# Reading a RimM minibinder interface, side chain by side chain

The target was the ribosome maturation factor RimM from Bifidobacterium longum: MHGDPQQLELLRVARIGRAQGLKGEVTVRLYTDDPEWRFEPDSVLYSQDGETEYIVEGSRTFKDRWILKLEGVDDRNAAEALNGVELYGEADDAEDMLEADEWYPKDLIGLEARLVEGNGLGLPAGQVVGKVVDVVDSPAQSLLKIRLTEPVVTGQNSKGEDVVEKTALVPFVEALVPDIDLEEQYLTLDPPGGLIPGL

The starting design was an 86-residue helical minibinder: SELARLRAQIAENFRKFSVLLAQFFFWYEEEDGDIDELRRFYEEMKGVYEEMKAYEGKIMKQPAPVRVVYGQLRDFVKWARDKLNQ

Folding the sequences together gives this model.
């Protein structure tokens, strides 16, 4: 035990609950944020110690609950025998978990934001806009909060005082953020005119 | 040209939206957020959206970045309305 990696890099995915129906399906309590990916047909899940494999034949939802069919679990008695079993998935490298072009906020914070080649503003490729400092929830889409390289005076208020913008909020979608390069620690932006202060 | 004027008009309204959105989220994230300030910024963003809606057909002929940001403005205004009206 000591000196082993923690241990096989397994993460808790779900706990099996009661049998569902007569054909071996089980309900589960989720610990993963990605049940659709984790429960894809032919996915392999493990016991905590990694010594038992459970192969997913399929999954479905019913009344907001996830229901699994595991290979070899074909009747209610077999399903009930699994009640309380915790299912673990490989922690998987980031690429396996991000195959659908999904990105974790922690990986985006700190990236330099640069204009993409051929941007709609007609400005130089690679021009630095700023640095990602936060990922903000929005009702429509997550937003990148970008601290601008320099604060920008964008106008004057009704009292004649300068309005200064220090950040920009950019919707985190492919059309506006075409490229992300975690190795070189930058992303590119293709903003329309007006979205980024000063541009 | 007409296209240059359209694009300038879109850019100015996006500039207003960008500023108003940042101001709204500043107050929305405050523990003691001022509901009157939130409503004021919402009403201003709604005004921007209603102006742009008048030429939506021209906006939808623009490149994807323009169409996406317009959609975000529309969806945000609808969400904020529902939030502020309960």
């Amino acid at each position: 035990m000591h000196g082993d990696p923690q241990q096989l890099e397994l993460l808790r995915v779900a706990r099996i609950g009661r049998a569902q129906g007569l054909k071996g399906e089980v309900t589960v309590r989720l610990y993963t944020d990605d049940p659709e990916w984790r429960f894809e047909p032919d996915s392999v899940l493990y016991s905590q110690d990694g010594e038992t494999e459970y192969i997913v034949e399929g999954s479905r939802t019913f009344k907001d609950r996830w229901i699994l069919k595991l290979e070899g679990v074909d009747d209610r008695n077999a399903a009930e025998a699994l009640n309380g079993v915790e299912l673990y998935g490989e922690a998987d490298d980031a690429e396996d978990m991000l195959e659908a072009d999904e990105w974790y906020p922690k990986d985006l914070i700190g990236l330099e934001a640069r204009l993409v080649e051929g941007n709609g503003l007609g400005l130089p490729a690679g021009q630095v806009v700023g640095k990602v400092v936060d990922v903000v929830d929005s009702p429509a889409q997550s937003l990148l909060k970008i601290r601008l390289t320099e604060p920008v005076v964008t106008g004057q208020n009704s009292k004649g005082e300068d309005v200064v913008e220090k950040t920009a909020l950019v919707p985190f979608v492919e059309a506006l953020v075409p490229d992300i390069d975690l190795e070189e620690q930058y992303l590119t932006l293709d903003p329309p005119g007006g979205l980024i202060p000063g541009l | 040209s007409e296209l240059a004027r359209l694009r300038a008009q879109i850019a100015e309204n996006f500039r207003k939206f960008s500023v108003l959105l940042a101001q709204f989220f500043f107050w929305y994230e405050e523990e003691d957020g001022d509901i009157d300030e939130l409503r004021r910024f919402y009403e201003e963003m709604k005004g921007v959206y209603e102006e742009m809606k008048a030429y939506e057909g021209k906006i939808m002929k623009q490149p994807a970045p323009v169409r996406v940001v317009y959609g975000q403005l529309r969806d945000f205004v609808k969400w904020a309305r529902d939030k502020l009206n309960q």

The site on RimM combined nonpolar strand residues, including Val136, Leu143, Leu169 and Pro171, with loops at Ser138 to Gln141, Val173 to Leu176 and Asp190 to Leu195. The binder faced it with helices 1 and 3.

All structures and outcomes here came from model predictions, and none from experiments. Each candidate carried one or two replacements and was compared with the current lead, the best design up to that point.

## 1. Arg15Asn + Phe76Ile

Arg15Asn + Phe76Ile scored below the starting design. On helix 1, Arg15 had rested against RimM's Gly194, and asparagine kept that contact while adding a hydrogen bond between the two backbones. Position 76, on helix 3, had no lasting partner on the target with either side chain. The binder moved, but the contacts did not explain the drop.

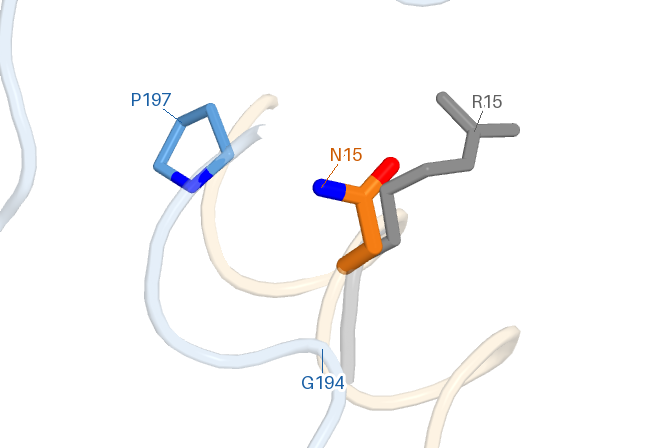
Arg15Asn near RimM's Gly194 and Pro197, with the old binder overlaid on the new pose, the old side chain gray, the new one orange and target residues blue. The close-ups each come from a single predicted structure, whose polar contacts are dashed; the text counts only contacts that most of the models share.

## 2. Phe14Arg + Val69Met

The calculation strongly disfavored Phe14Arg + Val69Met. Phe14 on helix 1 had lain against RimM's Pro192 and Gly194, and Val69 on helix 3 against its Leu176, Pro192 and Leu195. The variant could not be placed reliably on the target. A charged arginine and a longer methionine may both have suited this nonpolar patch poorly, though their effects could not be separated.

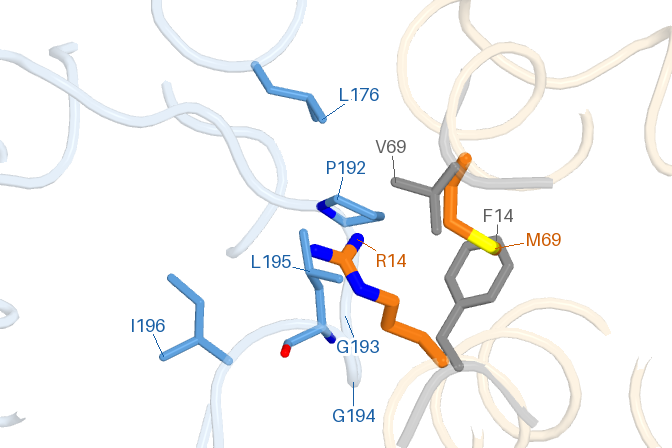
Phe14Arg + Val69Met superimposed on the earlier pose, beside RimM's Leu176 and Pro192 to Ile196.

## 3. Val66Ile + Gln72Gly

Val66Ile + Gln72Gly came out about level with the starting design, which remained the current lead. On helix 3, either residue at 66 only grazed RimM's Pro192. Gln72 had leaned on the target's Gln141 and Pro171, whereas glycine, in a shifted binder, just brushed Gln141. This suggested that the glutamine had contributed little.

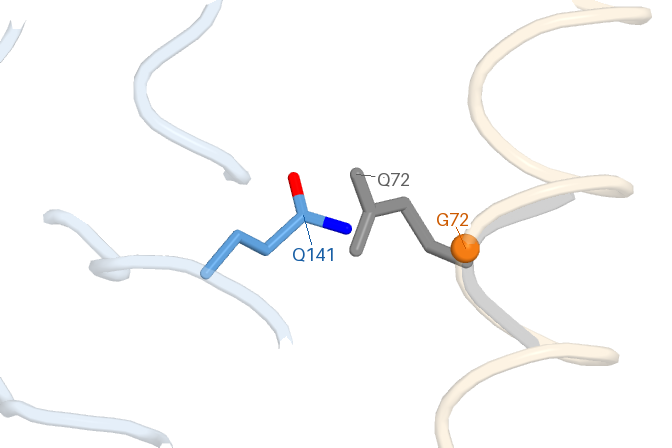
Gln72Gly beside RimM's Gln141, with the old binder overlaid on the new pose.

## 4. Val68Leu

Val68Leu was a far poorer predicted binder. Valine on helix 3 had sat against RimM's Leu176, while leucine lost that contact and only skimmed Val173 and Ala175. Both side chains are nonpolar, so shape was the likely problem: leucine is longer and branches farther from the backbone.

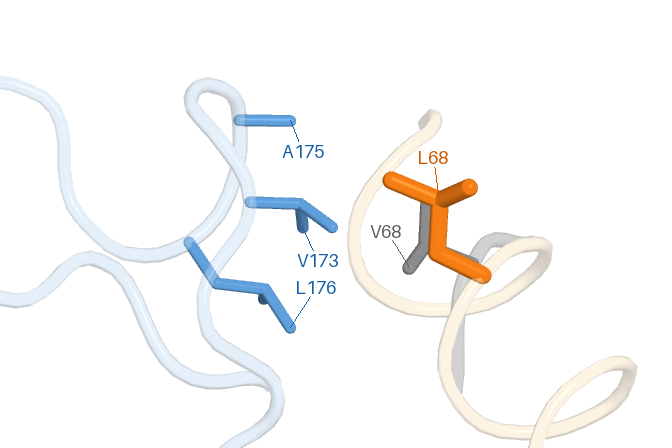
Val68Leu with RimM's Val173, Ala175 and Leu176.

## 5. Phe14Trp

Phe14Trp came out far behind in the prediction. Phenylalanine had covered RimM's Pro192 and Gly194, but tryptophan gave no trustworthy arrangement of the complex. A loop rich in glycine and proline can offer a shallow seat for a flat ring, and this one may have had no room for a double ring.

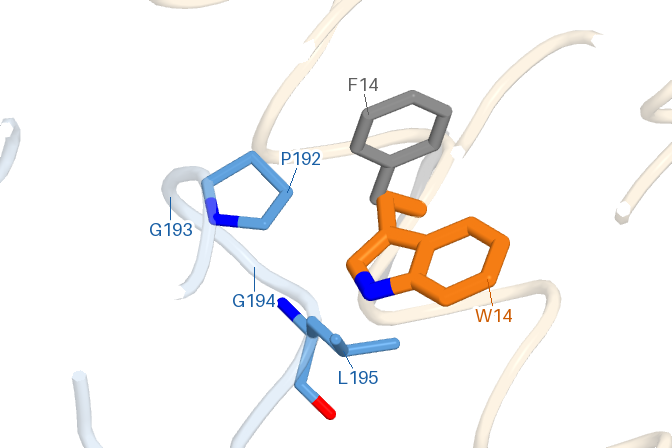
Phe14Trp superimposed on the earlier pose, beside RimM's Pro192 to Leu195.

## 6. Gln72Phe

Gln72Phe was expected to enhance affinity, and it became the current lead. The binder settled differently, with phenylalanine keeping glutamine's contacts to RimM's Gln141 and Pro171 and also reaching Leu143. An aromatic ring probably covered the leucine and proline better than a flexible, polar amide could.

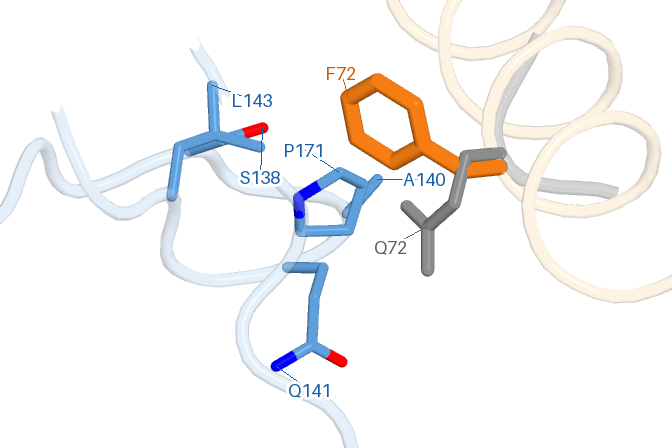
Gln72Phe near RimM's Gln141, Leu143 and Pro171, with the old binder overlaid on the new pose.

## 7. Phe76Leu

Phe76Leu scored above the current lead and was carried forward with Phe72. Phe76 had made only glancing contact with RimM's Ser138, and leucine had no consistent target partner. Over on helix 1, Ser18 gained packing against the target's Leu195. The benefit appeared indirect, perhaps because a smaller side chain let the helices seat more comfortably.

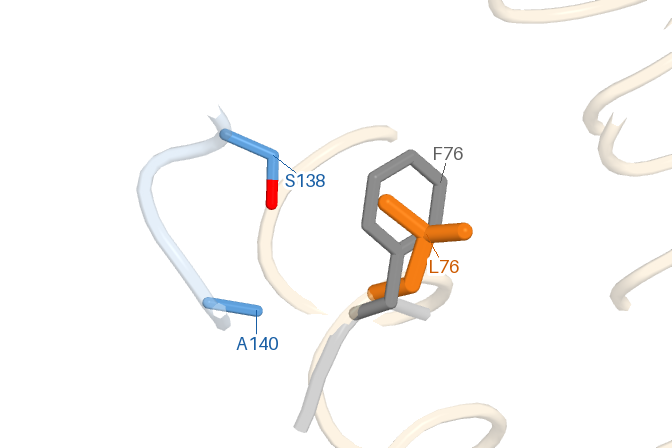
Phe76Leu with RimM's Ser138 and Ala140.

## 8. Phe25Val + Phe41Ile

Phe25Val + Phe41Ile was favored by the calculation, and both replacements joined the current lead. On helix 1, Phe25 had met RimM's Ser138, Leu143 and Leu169, while valine met Val136 and Leu169. Position 41, on helix 2, held no regular target contact before or after.

As the binder repositioned, its Phe24 reached RimM's Pro139 and its Tyr28 reached Asp137 and Ser138, although Ser18 lost its hydrogen bond to the target's Leu195 backbone. Less bulk at 25 may have let its neighbors approach, but neither replacement was tested alone.

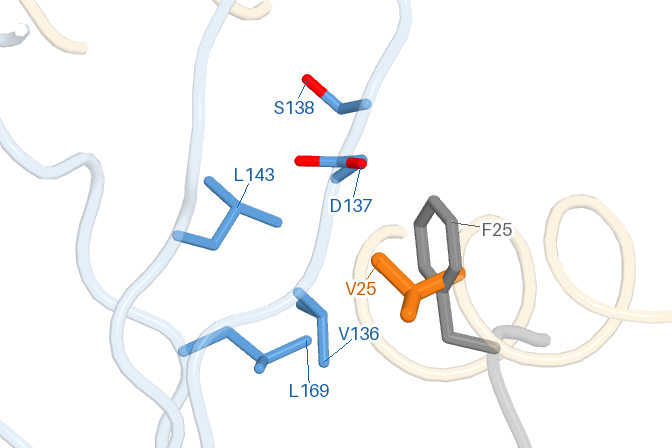
Phe25Val with RimM's Val136, Asp137, Ser138, Leu143 and Leu169.

## 9. Trp79Leu

Trp79Leu left the prediction essentially unchanged and was not kept. Both side chains on helix 3 lay against RimM's Pro139, so that contact did not seem to require an aromatic ring. The binder's Tyr28 let go of the target's Asp137 and Ser138, and Phe72 of Ser138, at no evident cost.

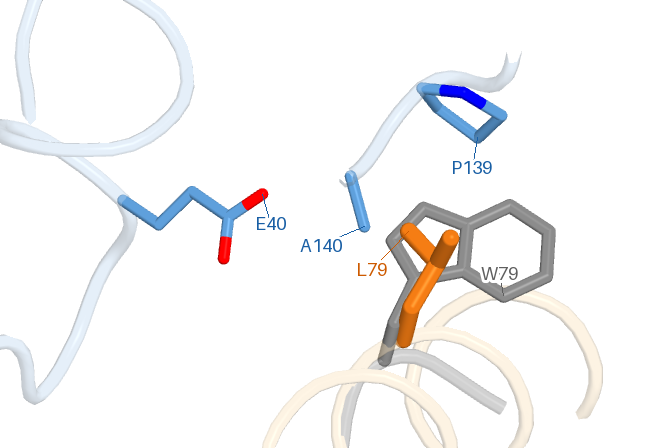
Trp79Leu near RimM's Glu40, Pro139 and Ala140, with the old binder overlaid on the new pose.

## 10. Val69Phe + Phe72Ser

Val69Phe + Phe72Ser was expected to reduce affinity sharply. The larger residue at 69 traded RimM's Leu176 for Pro171, keeping Pro192 and Leu195. Phe72 had spanned the target's Ser138, Ala140, Gln141, Leu143 and Pro171, but serine scarcely reached Gln141 and Pro171. The binder moved, and its Ser18, Phe24 and Tyr28 all lost packing. Removing the ring at 72 was a plausible cause, though crowding at 69 could also have mattered.

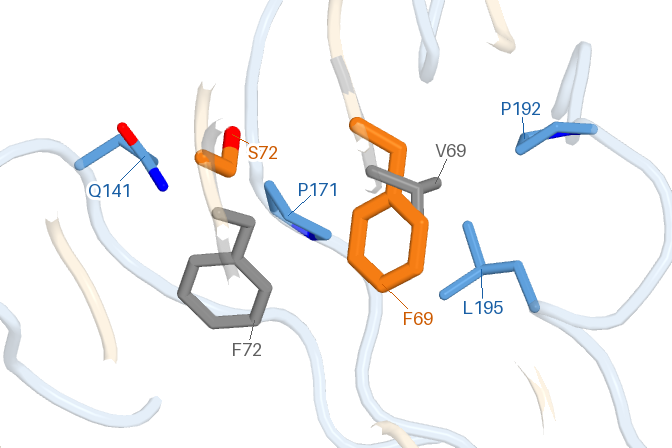
Val69Phe + Phe72Ser near RimM's Gln141, Pro171, Pro192 and Leu195, with the old binder overlaid on the new pose.

## 11. Phe72Ala

Phe72Ala scored far below the current lead. Of the ring's partners on RimM, alanine retained only Pro171. In the altered pose, the binder's Phe24 left the target's Pro139 and Tyr28 left Asp137. New contacts, including binder Leu76 with target Leu143 and a restored hydrogen bond from Ser18, did not compensate. A methyl group was probably too small to fill the space.

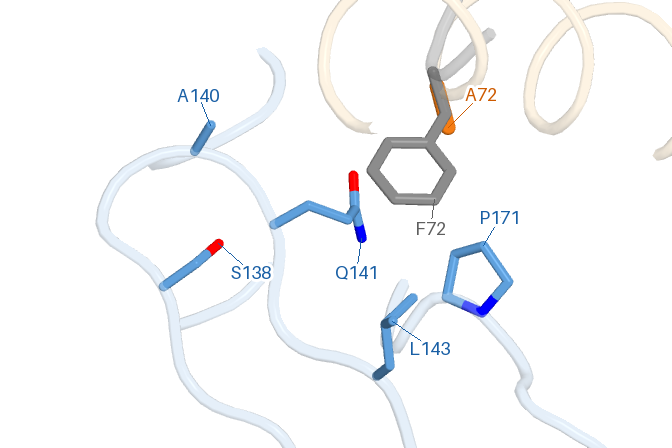
Phe72Ala with RimM's Ser138, Ala140, Gln141, Leu143 and Pro171.

## 12. Phe24Ser + Phe72His

Phe24Ser + Phe72His roughly tied with the current lead, which stayed in place. Serine gave up RimM's Pro139, and histidine held only Gln141 and Pro171. Meanwhile, the binder's Arg15 gained a salt bridge to the target's Glu165 and a hydrogen bond to its Gly194 backbone. Histidine's ring may have supplied enough bulk, or these polar contacts may have offset the losses.

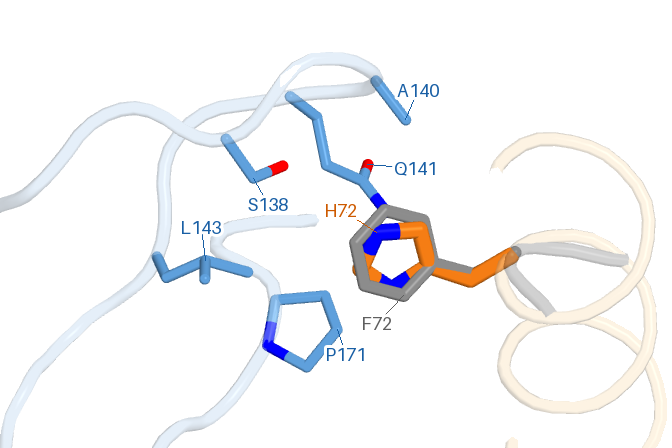
Phe72His near RimM's Gln141, Leu143 and Pro171, with the old binder overlaid on the new pose.

## 13. Ala11Thr + Ala22Phe

Ala11Thr + Ala22Phe was neither favored nor disfavored, and was set aside. On helix 1, threonine rested on RimM's Gly193 as alanine had, while Phe22 firmed up a faint contact with Leu169. The binder shifted, and its Ser18 regained the hydrogen bond to the target's Leu195 backbone. Extra contact brought no clear predicted gain here.

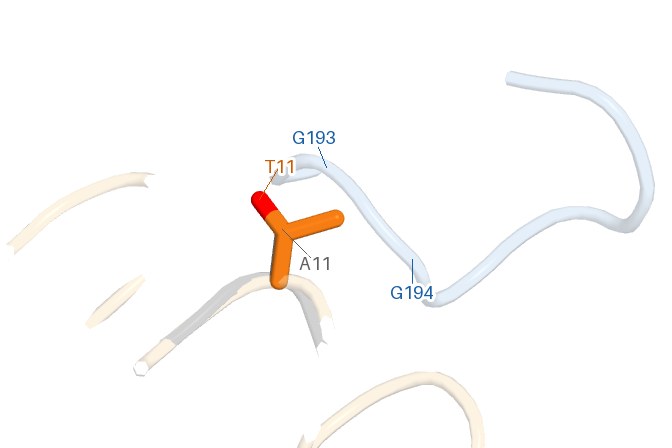
Ala11Thr with RimM's Gly193 and Gly194.

## 14. Tyr28Ile + Asp75Thr

Tyr28Ile + Asp75Thr scored on a par with the current lead and was not adopted. Isoleucine lost tyrosine's contacts with RimM's Asp137, Ser138 and Pro139. On helix 3, Asp75 had brushed the target's Ala140, whereas threonine hydrogen-bonded to its Asp92 backbone. The repositioned binder also met RimM's Trp37 and Pro41, but brought its own Glu50 near the like-charged target Glu40. Gains and losses may have canceled.

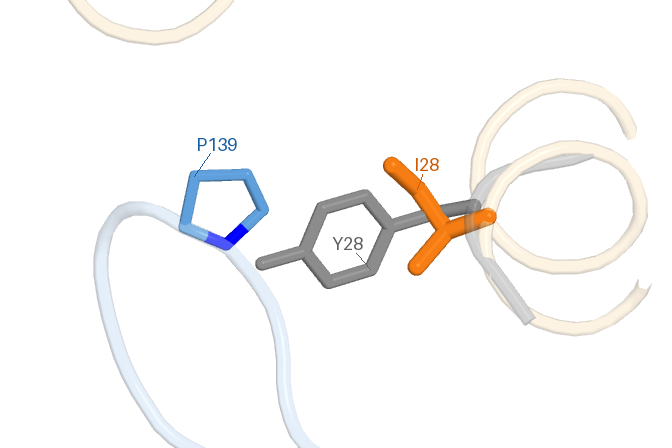
Tyr28Ile beside RimM's Pro139, with the old binder overlaid on the new pose.

## 15. Val68Ile

Val68Ile came out behind in the prediction. Both residues made only light contact with RimM's Val173, Ala175 and Leu176, but the binder's nearby Pro65 switched from the target's Asp190 to Leu176. Together with the leucine result, this suggested that position 68 had little room for even one more carbon.

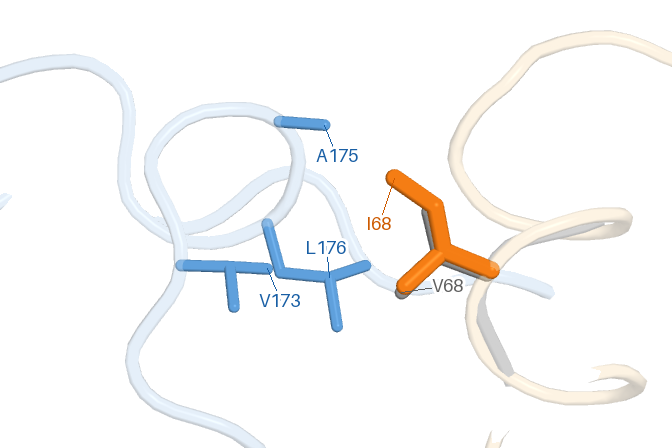
Val68Ile near RimM's Val173, Ala175 and Leu176, with the old binder overlaid on the new pose.

## 16. Phe24Leu + Phe72Leu

Phe24Leu + Phe72Leu was a comparable predicted binder, so the current lead stood. Leu24 only grazed RimM's Pro139, and Leu72 kept Gln141 and Pro171. The binder's Leu21 picked up the target's Leu143, formerly covered by Phe72. That handover, along with leucine's own bulk, may explain why it was tolerated at 72 when alanine was not.

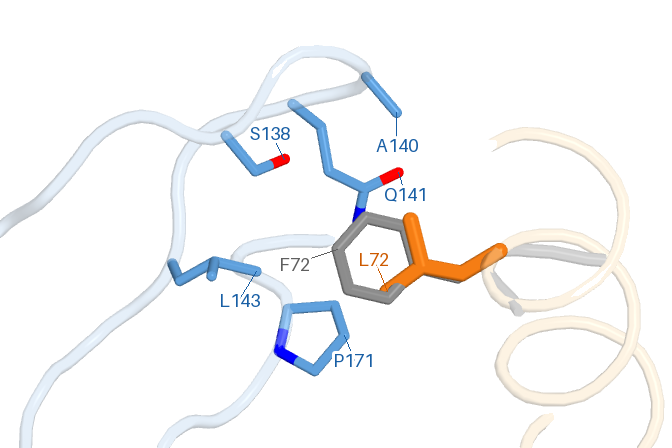
Phe72Leu with RimM's Ser138, Ala140, Gln141, Leu143 and Pro171.

## 17. Tyr28Leu + Arg74Lys

Tyr28Leu + Arg74Lys made no appreciable difference to the calculation and was not retained. Of tyrosine's partners on RimM, leucine kept only Ser138, and neither residue at 74 on helix 3 engaged the target consistently. The binder's Phe72 and Leu76 lost the target's Ser138 and Pro139, respectively, again suggesting that contacts with this loop could vary.

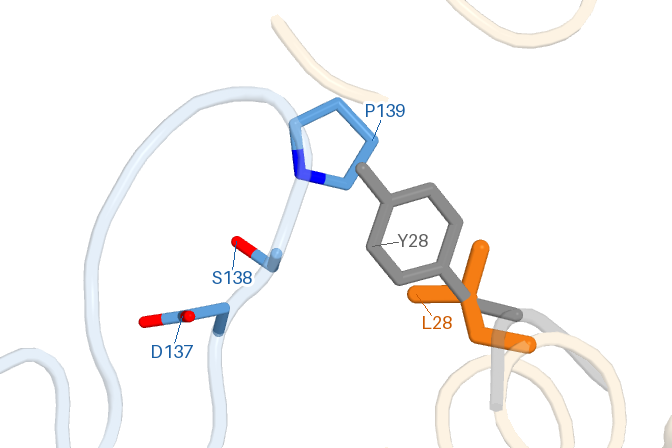
Tyr28Leu with RimM's Asp137, Ser138 and Pro139.

## The best design and what RimM wants

The best design overall was candidate 8: SELARLRAQIAENFRKFSVLLAQFVFWYEEEDGDIDELRRIYEEMKGVYEEMKAYEGKIMKQPAPVRVVYGFLRDLVKWARDKLNQ

It carried Phe25Val + Phe41Ile + Gln72Phe + Phe76Leu, scored far above the starting design, and had a confidently predicted interface.

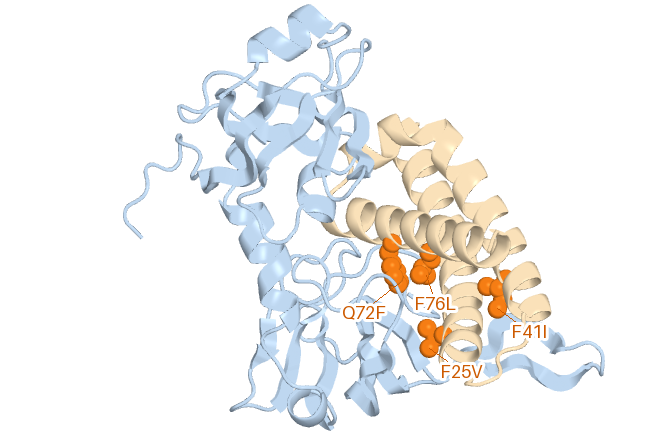
The final complex, with RimM pale blue, the binder pale orange and the side chains that differ from the start as orange spheres.

The predictions favored a largely nonpolar binder face on helices 1 and 3. Position 72 needed a substantial side chain against RimM's Gln141, Leu143 and Pro171. Phenylalanine outscored glutamine and alanine there, while histidine and leucine held level in paired replacements. At the target's Pro192 loop, the preferred binder residues were Phe14 and Val69, with compact Val68 alongside, although 69 was never varied alone.

Elsewhere the calculation preferred less bulk, with leucine over phenylalanine at 76 and valine at 25 together with isoleucine at 41. Binder positions 24, 28 and 79, around RimM's Pro139, accepted smaller side chains. Ser18 and Leu21 contacted the target's Leu195 and Leu169, respectively, but were never replaced.

The predictions argued against a tiny residue in place of Phe72, tryptophan at 14, and leucine or isoleucine at 68. Arginine at 14, methionine or phenylalanine at 69, and Asn15 with Ile76 also looked worth avoiding, though that evidence came only from paired replacements.